# Tuning a nanobody against a Thermococcaceae cupin

The target was a cupin type-2 domain-containing protein from Thermococcaceae.

Target sequence: MIVVKVGEAERIDNPHGVDVKKLIGMENVQILHVTLKPGEGLKKHATPVDAFLYVIKGKGMVEVGDEKEEVRKATLVYLPKEVPHSVENTGSLEMKFLVIKVG

Starting nanobody, numbered sequentially rather than by an antibody scheme: EVQLVESGGGLVQPGGSLTLSCAASGSLFGLVQMAWYRQAPGKKRELVAGITRRGRTFYMDSVKGRFTISRDNAKNSVYLQMNSLRAEDTAVYYCTALIAGSRGFQYVEYWGQGTLVTVSS

Predicted starting complex, target first:
């Protein structure tokens, strides 16, 4: 059994300059915990693997290709590989979400 | 390691055109995308345009229809065709390459030194 507490997880450098912690990394799966302060976001970018975004706390705007959707807690978004996507914290409080990459 | 060398910047009048070039060298294994960012004095860097390894392009709203990003895979180069230039396009333009690490889970972003574009009458 592997148990990971976010407070003990490894913070990783990232091109977005935000709080990203790796919860787990396996051969075919990586799970990240992301915290965005108000006005912060993940810059628009593609990924070479499929990913899922799951909102834990707060709300934000997600763009995938040319589609936009406001998301809040208990919401899952599929991020197809090779399709540029972005995330922005549009709320006044911290936004927290998982990014689950599957390769 | 990836090295990026921009060229093509300069002084141009409003309504004019410039083509920026970026030559990439080094290991491009794991390349996800190349992009152009710009930074005007006193402002944050902003994404201008990008092109994925599969050729999908994306643009910031204010340049859409005026700028075109393209890629020459044989020369490992990307280009930014800038038309209908405006004073607000004045900035240092940076070429970037986003490289995915092993299995596509980690990223490293490489930046060039930048090329200055000045739009002034």
């Amino acid at each position: 059994m592997i148990v990971v507490k976010v407070g003990e997880a490894e913070r990783i450098d990232n091109p977005h300059g935000v709080d990203v912690k790796k919860l787990i990394g396996m051969e075919n799966v990586q799970i990240l915990h992301v915290t965005l302060k108000p006005g912060e976001g993940l810059k628009k970018h593609a990924t070479p693997v499929d990913a899922f975004l799951y909102v834990i706390k707060g709300k934000g705007m997600v763009e995938v290709g040319d589609e936009k959707e406001e998301v809040r807690k208990a919401t899952l978004v599929y991020l197809p590989k090779e399709v540029p996507h972005s995330v922005e914290n549009t709320g006044s409080l911290e936004m927290k979400f998982l990014v689950i990459k599957v390769g | 390691e990836v090295q990026l060398v921009e060229s093509g910047g300069g002084l141009v009048q409003p309504g004019g055109s410039l083509t920026l070039s970026c030559a990439a060298s080094g290991s491009l294994f794991g390349l996800v995308q190349m992009a152009w960012y710009r930074q005007a004095p006193g402002k944050k860097r902003e994404l201008v345009a990008g092109i994925t390894r599969r050729g999908r392009t994306f643009y910031m709203d204010s340049v859409k229809g005026r700028f075109t990003i393209s890629r020459d895979n044989a020369k490992n180069s990307v280009y930014l065709q800038m038309n209908s230039l405006r004073a607000e396009d004045t900035a240092v333009y940076y070429c970037t390459a986003l490289i995915a690490g092993s299995r596509g889970f980690q990223y490293v972003e490489y930046w060039g030194q930048g090329t200055l574009v000045t739009v002034s009458s």

However plausible they look, all the structures and binding effects below were computed, not measured.

## Trial 1: p.Gln33Ala/p.Glu109Gln

In the starting binder, Gln33 in CDR1 rested against the target's His45 and hydrogen-bonded to the backbone of its Ala46, while Glu109 in CDR3 touched the target's Pro15. For this binder, p.Gln33Ala/p.Glu109Gln was predicted to hinder binding severely, and the starting design remained the current lead.

The variant could not be placed reliably on the target, so its contacts were unknown. Alanine cannot make glutamine's side-chain hydrogen bond, which offered one explanation, but this trial did not separate the two replacements.

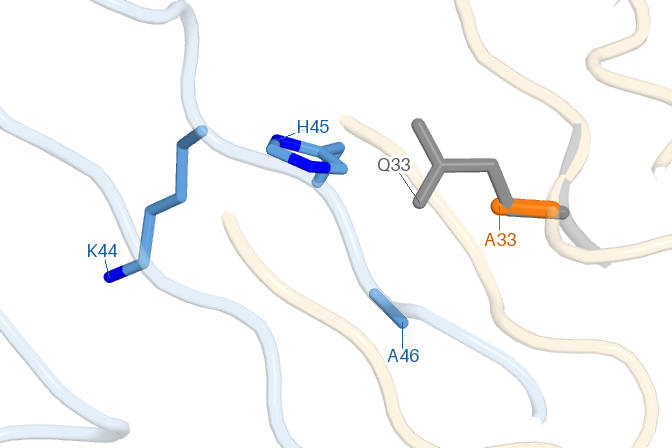
Binder p.Gln33Ala, laid onto the earlier design's pose, with the old side chain gray, the new one orange, and target Lys44, His45 and Ala46 blue. Here and below, any dashes link polar atoms that lie close in one sampled model; the text goes by what most predictions agree on, which may be fewer bonds.

## Trial 2: p.Gln33Ser

The binder's Gln33, the partner of target His45 and Ala46, was next changed alone to a short polar residue. The predicted outcome of p.Gln33Ser was a loss of binding, and the current lead stood.

No dependable pose emerged. Serine can form hydrogen bonds, but it probably lacked the length to reach the target's backbone while also lying against the histidine.

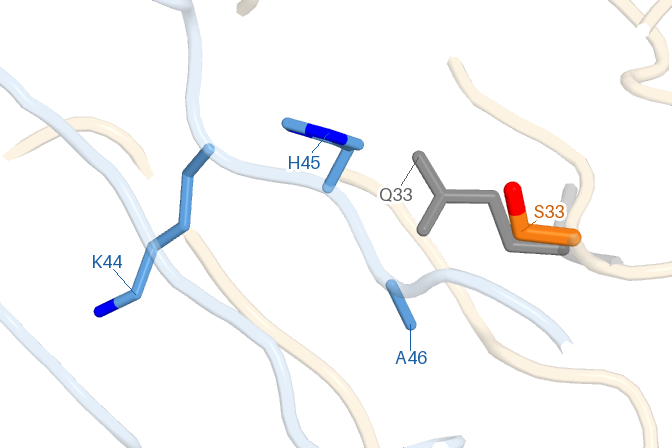
Binder p.Gln33Ser beside target Lys44, His45 and Ala46.

## Trial 3: p.Thr52Tyr

Thr52, in the binder's CDR2, sat against the target's Pro84. Grafting p.Thr52Tyr onto the current lead loosened its modelled grip on the target, so the replacement was dropped.

The binding arrangement was too uncertain to show where tyrosine went. Aromatic rings often stack well on proline, but a space that suited threonine may have been too tight for one.

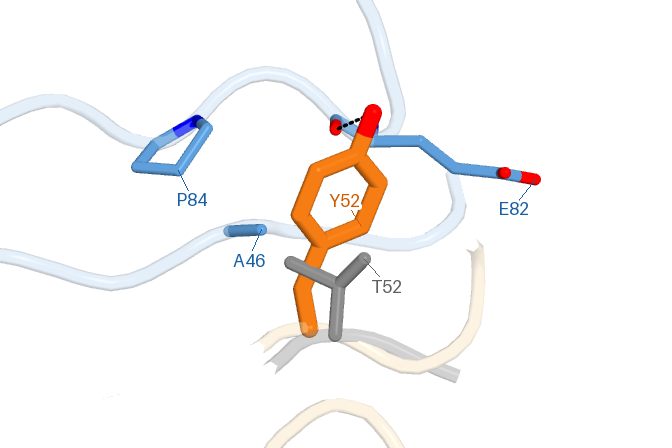
Binder p.Thr52Tyr with target Ala46, Glu82 and Pro84.

## Trial 4: p.Ala100Val/p.Glu109Met

Two binder CDR3 residues each leaned on a target proline, Ala100 on Pro48 and Glu109 on Pro15. The binder carrying p.Ala100Val/p.Glu109Met underperformed the current lead in predicted binding and was set aside.

There was no trustworthy pose to inspect. Valine's branch could have crowded a snug contact, or losing the glutamate's charge could have mattered, but neither replacement could be singled out.

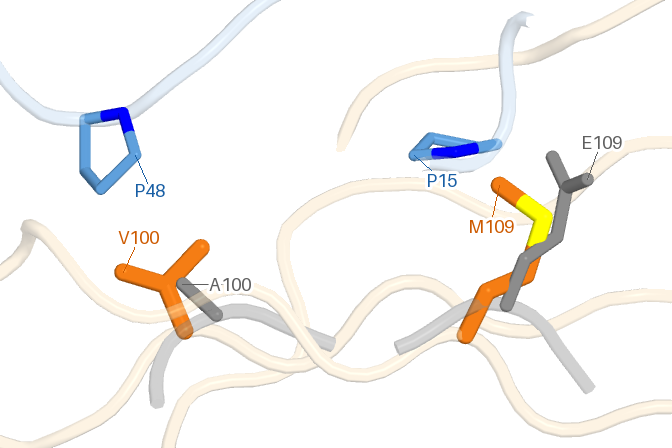
Binder p.Ala100Val/p.Glu109Met with target Pro15 and Pro48.

## Trial 5: p.Tyr107Glu

The binder's Tyr107, in CDR3, lay across Thr47 and Pro48 in a target loop. By the model's reckoning, the p.Tyr107Glu variant was a stronger binder than the current lead, and it took over that role.

Glu107 traded those contacts for a salt bridge with the target's Lys101. Nearby, binder Phe105 gained contact with target Val102 but lost its backbone hydrogen bond to target Lys101. The new charge pair may have outweighed the losses, or the site may simply have preferred something less bulky than tyrosine.

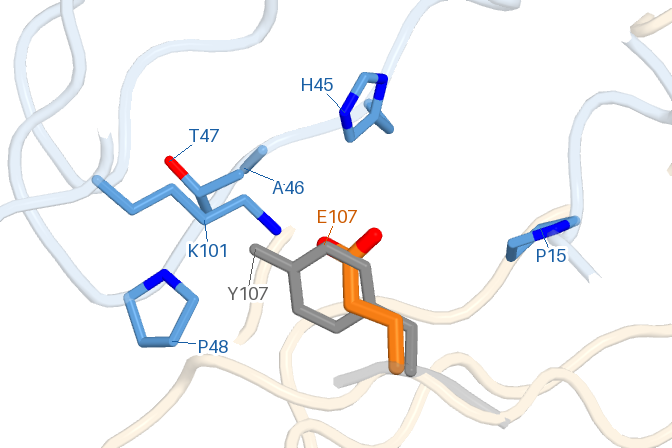
Binder p.Tyr107Glu among target Pro15, Thr47, Pro48 and Lys101.

## Trial 6: p.Arg56Ile/p.Glu107Leu

Binder Arg56 in CDR2 touched the target's Pro84, and the newly installed Glu107 paired with the target's Lys101. The thing to know about p.Arg56Ile/p.Glu107Leu was that it strengthened the predicted interaction. Both replacements were carried forward.

Ile56 kept the proline contact, while Leu107 only grazed target Pro15, His45, Thr47, Pro48 and Lys101. Elsewhere, binder Leu98 settled against target His45, and binder Phe105 recovered its backbone hydrogen bond to target Lys101. The salt bridge was evidently dispensable in this combination. Moderately sized nonpolar side chains may have suited the nearby prolines and let their neighbors seat better, though the credit belonged to the pair.

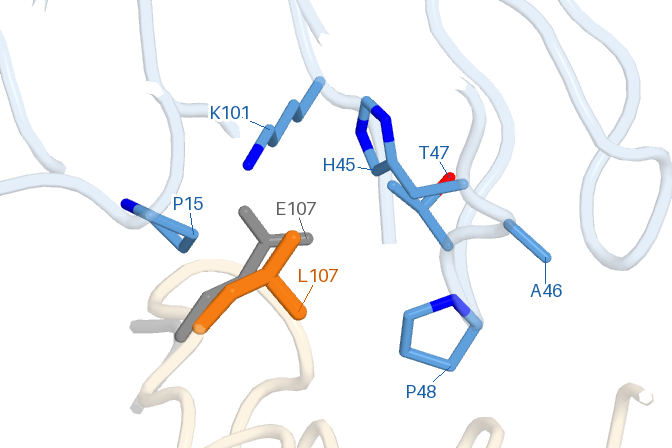
Binder p.Glu107Leu among target Pro15, His45, Thr47, Pro48 and Lys101.

## Trial 7: p.Arg54Ser

Arg54 in the binder's CDR2 lay against the target's Glu82 and formed a salt bridge with it. For this binder, p.Arg54Ser was predicted to be roughly binding-neutral, and the current lead kept its arginine.

Ser54 made only glancing contact with the glutamate. Surface salt bridges compete with water and often contribute little overall, and the binder's adjacent Arg53 may have been enough to complement that charge.

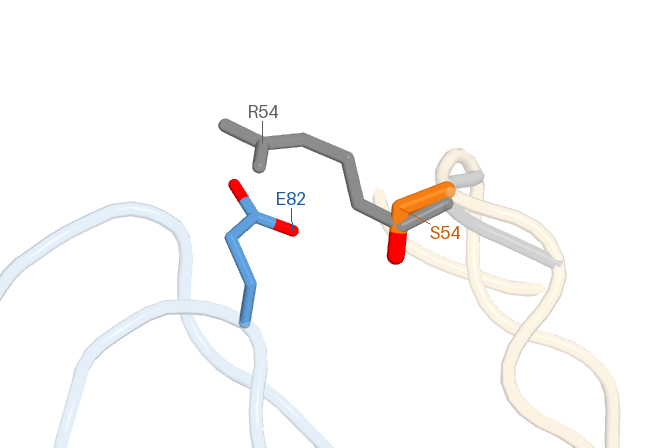
Binder p.Arg54Ser beside target Glu82.

## Trial 8: p.Gly101Asp

The binder's Gly101, in CDR3, had no consistent contact with the target. The computed outcome of p.Gly101Asp was a gain in binding, and this variant became the current lead.

Asp101 had no lasting target contact either, so the contacts did not explain the gain. Replacing glycine might have limited the loop's flexibility, or the added negative charge might have helped at a distance, but both ideas were conjecture.

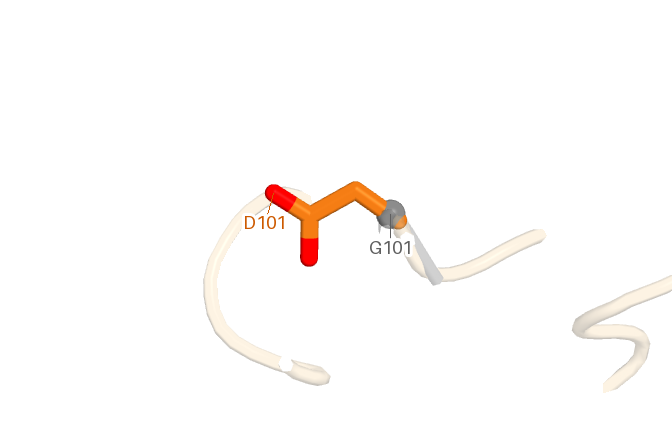
Binder p.Gly101Asp, with no target residue near enough to be drawn.

## Trial 9: p.Arg103Leu

In the current lead, Arg103 of CDR3 hydrogen-bonded to the backbone of the target's Met26. Grafting on p.Arg103Leu left the predicted grip essentially unchanged, and the replacement was not kept.

Leu103 rested against the target's Glu27 instead. One modest contact seemed to have substituted for another, suggesting that this position did not depend on a positive charge.

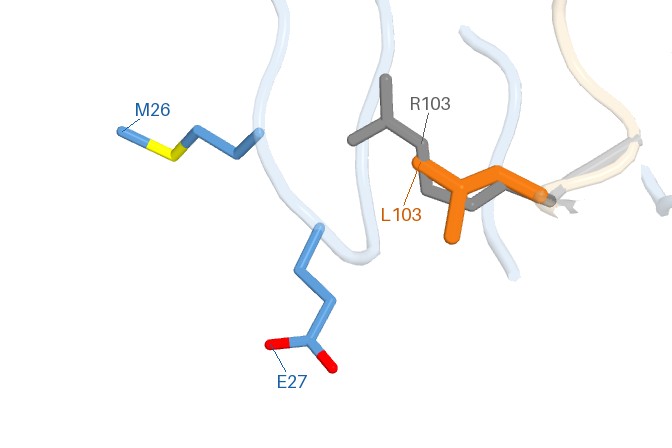
Binder p.Arg103Leu with target Met26 and Glu27.

## Trial 10: p.Arg53Ser

Binder Arg53 supplied the other CDR2 salt bridge to the target's Glu82. The binder carrying p.Arg53Ser about matched the current lead in modelled binding and did not displace it.

Ser53 scarcely reached the glutamate, and the hydrogen bond from the binder's framework Tyr37 to target Lys43 also disappeared. Together with trial 7, this suggested that either arginine could be spared while the other remained. Neither trial showed what removing both would do.

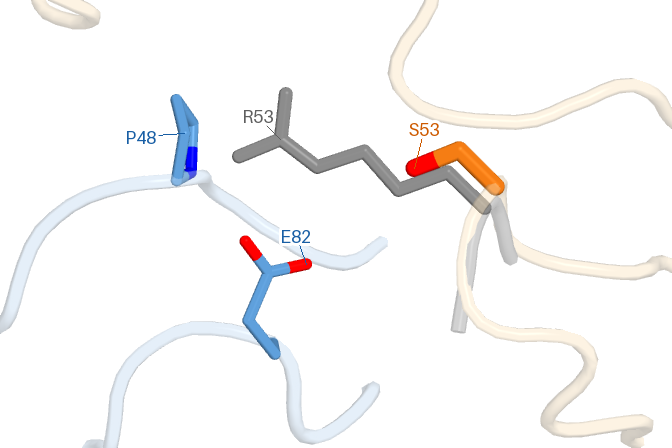
Binder p.Arg53Ser with target Pro48 and Glu82.

## Trial 11: p.Phe105Asn

Phe105 in the binder's CDR3 nestled among target Asn28, Val29, Gln30, Val49, Lys101, Val102 and Gly103, with its backbone hydrogen-bonded to that lysine. By the model's reckoning, the p.Phe105Asn variant was a weaker binder than the current lead, so phenylalanine stayed.

Asn105 retained only the contact with target Gln30, and the backbone hydrogen bond was gone. A small polar amide probably could not fill a partly nonpolar site that had accommodated a whole ring.

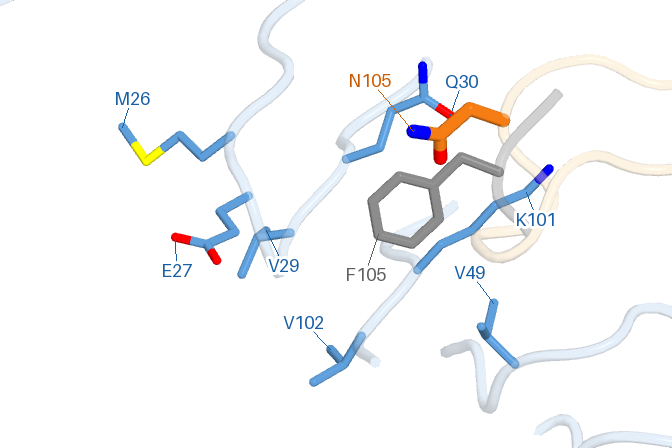
Binder p.Phe105Asn among target Val29, Gln30, Val49, Lys101 and Val102.

## Trial 12: p.Glu109Gln

By this stage, the binder's Glu109 in CDR3 both touched target Pro15 and formed a salt bridge with target Lys43. The thing to know about p.Glu109Gln was that it left the predicted interaction more or less alone. The current lead was retained.

Gln109 lost the salt bridge and merely brushed the proline, and binder Tyr37 lost its hydrogen bond to target Lys43. Those bonds apparently contributed little. In hindsight, this pointed toward p.Gln33Ala as the main problem in trial 1, although the surrounding sequence had changed since then.

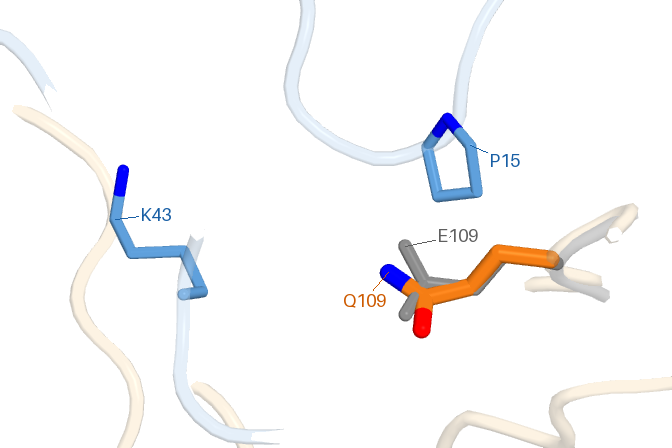
Binder p.Glu109Gln with target Pro15 and Lys43.

## Trial 13: p.Phe105Tyr

This replacement added a hydroxyl to the binder's Phe105, whose ring contacted the target's Asn28 to Gln30 stretch, Val49 and Lys101 to Gly103. For this binder, p.Phe105Tyr came out about neutral for computed binding and was not adopted.

Tyr105 kept most of the packing and the backbone bond to target Lys101, and it added hydrogen bonds to the backbones of target Asn28, Val29 and Gly103. It no longer packed against target Val102 or Gly103. The new bonds may only have repaid that loss and the cost of taking a hydroxyl out of water. Alongside the asparagine result, this suggested that the ring was what mattered.

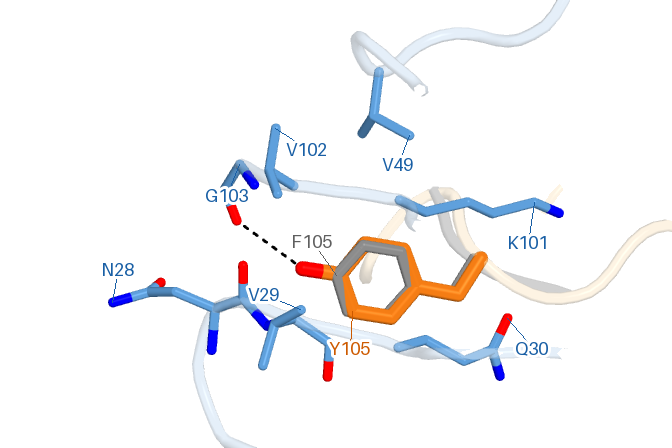
Binder p.Phe105Tyr among target Asn28, Val29, Gln30, Val49, Lys101 and Gly103.

## Trial 14: p.Leu98Lys/p.Glu109Phe

In the binder's CDR3, Leu98 lay against target Pro15 and His45, while Glu109 shared that proline and paired with target Lys43. The predicted outcome of p.Leu98Lys/p.Glu109Phe was a large loss of binding, and neither replacement was kept.

The variant had no convincing placement on the target. Putting a charge at a nonpolar contact could have been costly, especially while removing an acid next to a target lysine. The phenylalanine's bulk could also have interfered, and the effects could not be separated.

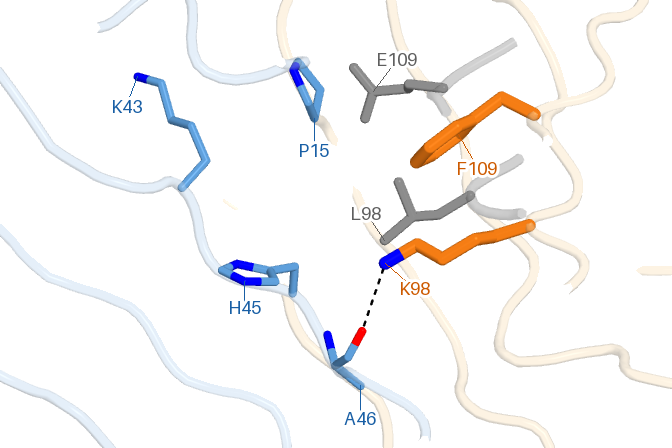
Binder p.Leu98Lys/p.Glu109Phe with target Pro15, Lys43, His45 and Ala46.

## Trial 15: p.Val32Trp

Val32 in the binder's CDR1 fitted against the target's Ala46 and Pro48. Grafting p.Val32Trp onto the current lead greatly loosened its predicted grip, so valine remained.

Trp32 nevertheless touched target Ala46, Thr47, Pro48 and Glu82 and hydrogen-bonded to the alanine's backbone. These contacts did not account for the loss. Fitting such a large ring against the target loop may have strained the surrounding interface, a reminder that extra contacts need not mean a better fit.

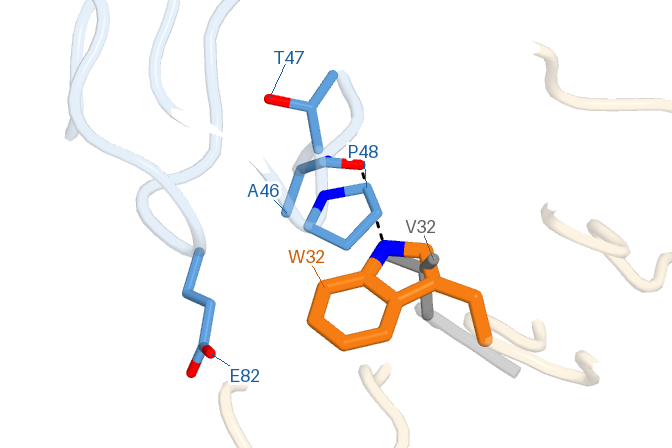
Binder p.Val32Trp beside target Ala46, Thr47, Pro48 and Glu82.

## Trial 16: p.Thr52Phe/p.Leu98Thr

Binder Thr52 in CDR2 met the target's Pro84, and binder Leu98 in CDR3 met the target's Pro15 and His45. The binder carrying p.Thr52Phe/p.Leu98Thr fell far short of the current lead in predicted binding and was discarded.

Phe52 reached target His45, Ala46 and Pro84, whereas Thr98 had no persistent contact. Binder Val32 also lost touch with target Ala46, as did binder Phe58 with target Pro84. The ring may have displaced its neighbors, consistent with the tyrosine in trial 3, while the shorter threonine may have left a gap. Either or both could have caused the loss.

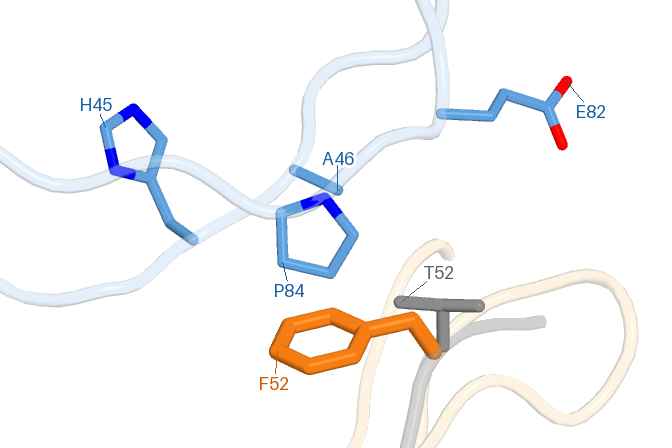
Binder p.Thr52Phe with target His45, Ala46, Glu82 and Pro84.

## Trial 17: p.Gln106Phe

Gln106 in the binder's CDR3 only skimmed the target's Ile12, Lys22 and Gln30. By the model's reckoning, the p.Gln106Phe variant was about as good a binder as the current lead, which stayed in place.

Phe106 settled against the target's Ile12. The nonpolar pairing was chemically reasonable, but it was perhaps too peripheral to make a difference.

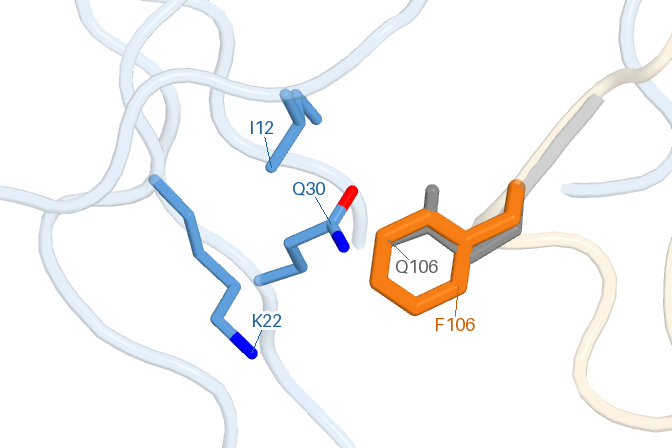
Binder p.Gln106Phe with target Ile12, Lys22 and Gln30.

## The final design and what the target favored

The best design was the one reached in trial 8. It carried p.Arg56Ile/p.Gly101Asp/p.Tyr107Leu relative to the start, was predicted to bind far better, and had a confidently modelled interface.

Final sequence: EVQLVESGGGLVQPGGSLTLSCAASGSLFGLVQMAWYRQAPGKKRELVAGITRRGITFYMDSVKGRFTISRDNAKNSVYLQMNSLRAEDTAVYYCTALIADSRGFQLVEYWGQGTLVTVSS

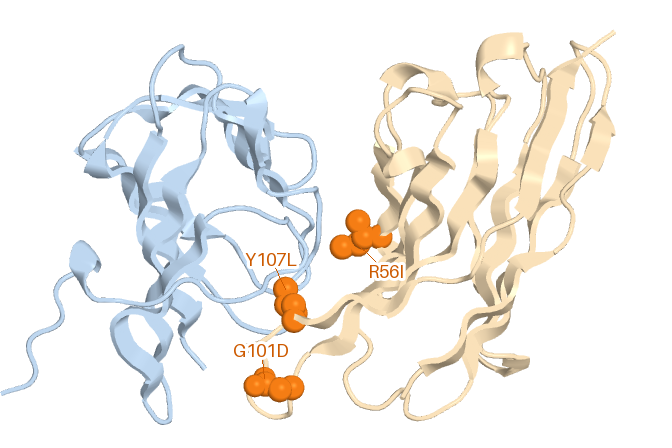
The whole final complex, with the target pale blue, the binder pale orange and the side chains that differ from the start as orange spheres.

The predictions favored a binder that fitted closely along the target's Lys43 to Val49 loop and set an aromatic ring between the target's Asn28 to Gln30 and Lys101 to Gly103 segments. That meant phenylalanine or tyrosine at binder position 105, glutamine at 33 to reach the backbone of target Ala46, and compact side chains at binder positions 32 and 52. Keeping binder Leu98 against target Pro15 and His45, and binder Ala100 against target Pro48, also looked preferable, though that evidence came only from paired replacements. The binder's Tyr37, Leu47 and Phe58 contacted the target too but were never varied.

The predicted gains that lasted came from binder Ile56 and Leu107, introduced together and finally resting on target Pro84 and Pro15 respectively, and from binder Asp101, whose benefit no contact explained. Binder positions 53, 54, 103, 106 and 109 each tolerated the single replacement tried there, and no individual salt bridge appeared essential.

The predictions argued against large aromatic rings at binder positions 32 and 52, a shorter side chain at 33, a small polar one at 105 and, less certainly, a charged or small polar one at 98. Overall, they favored side chains sized to their sites over those that merely added contacts.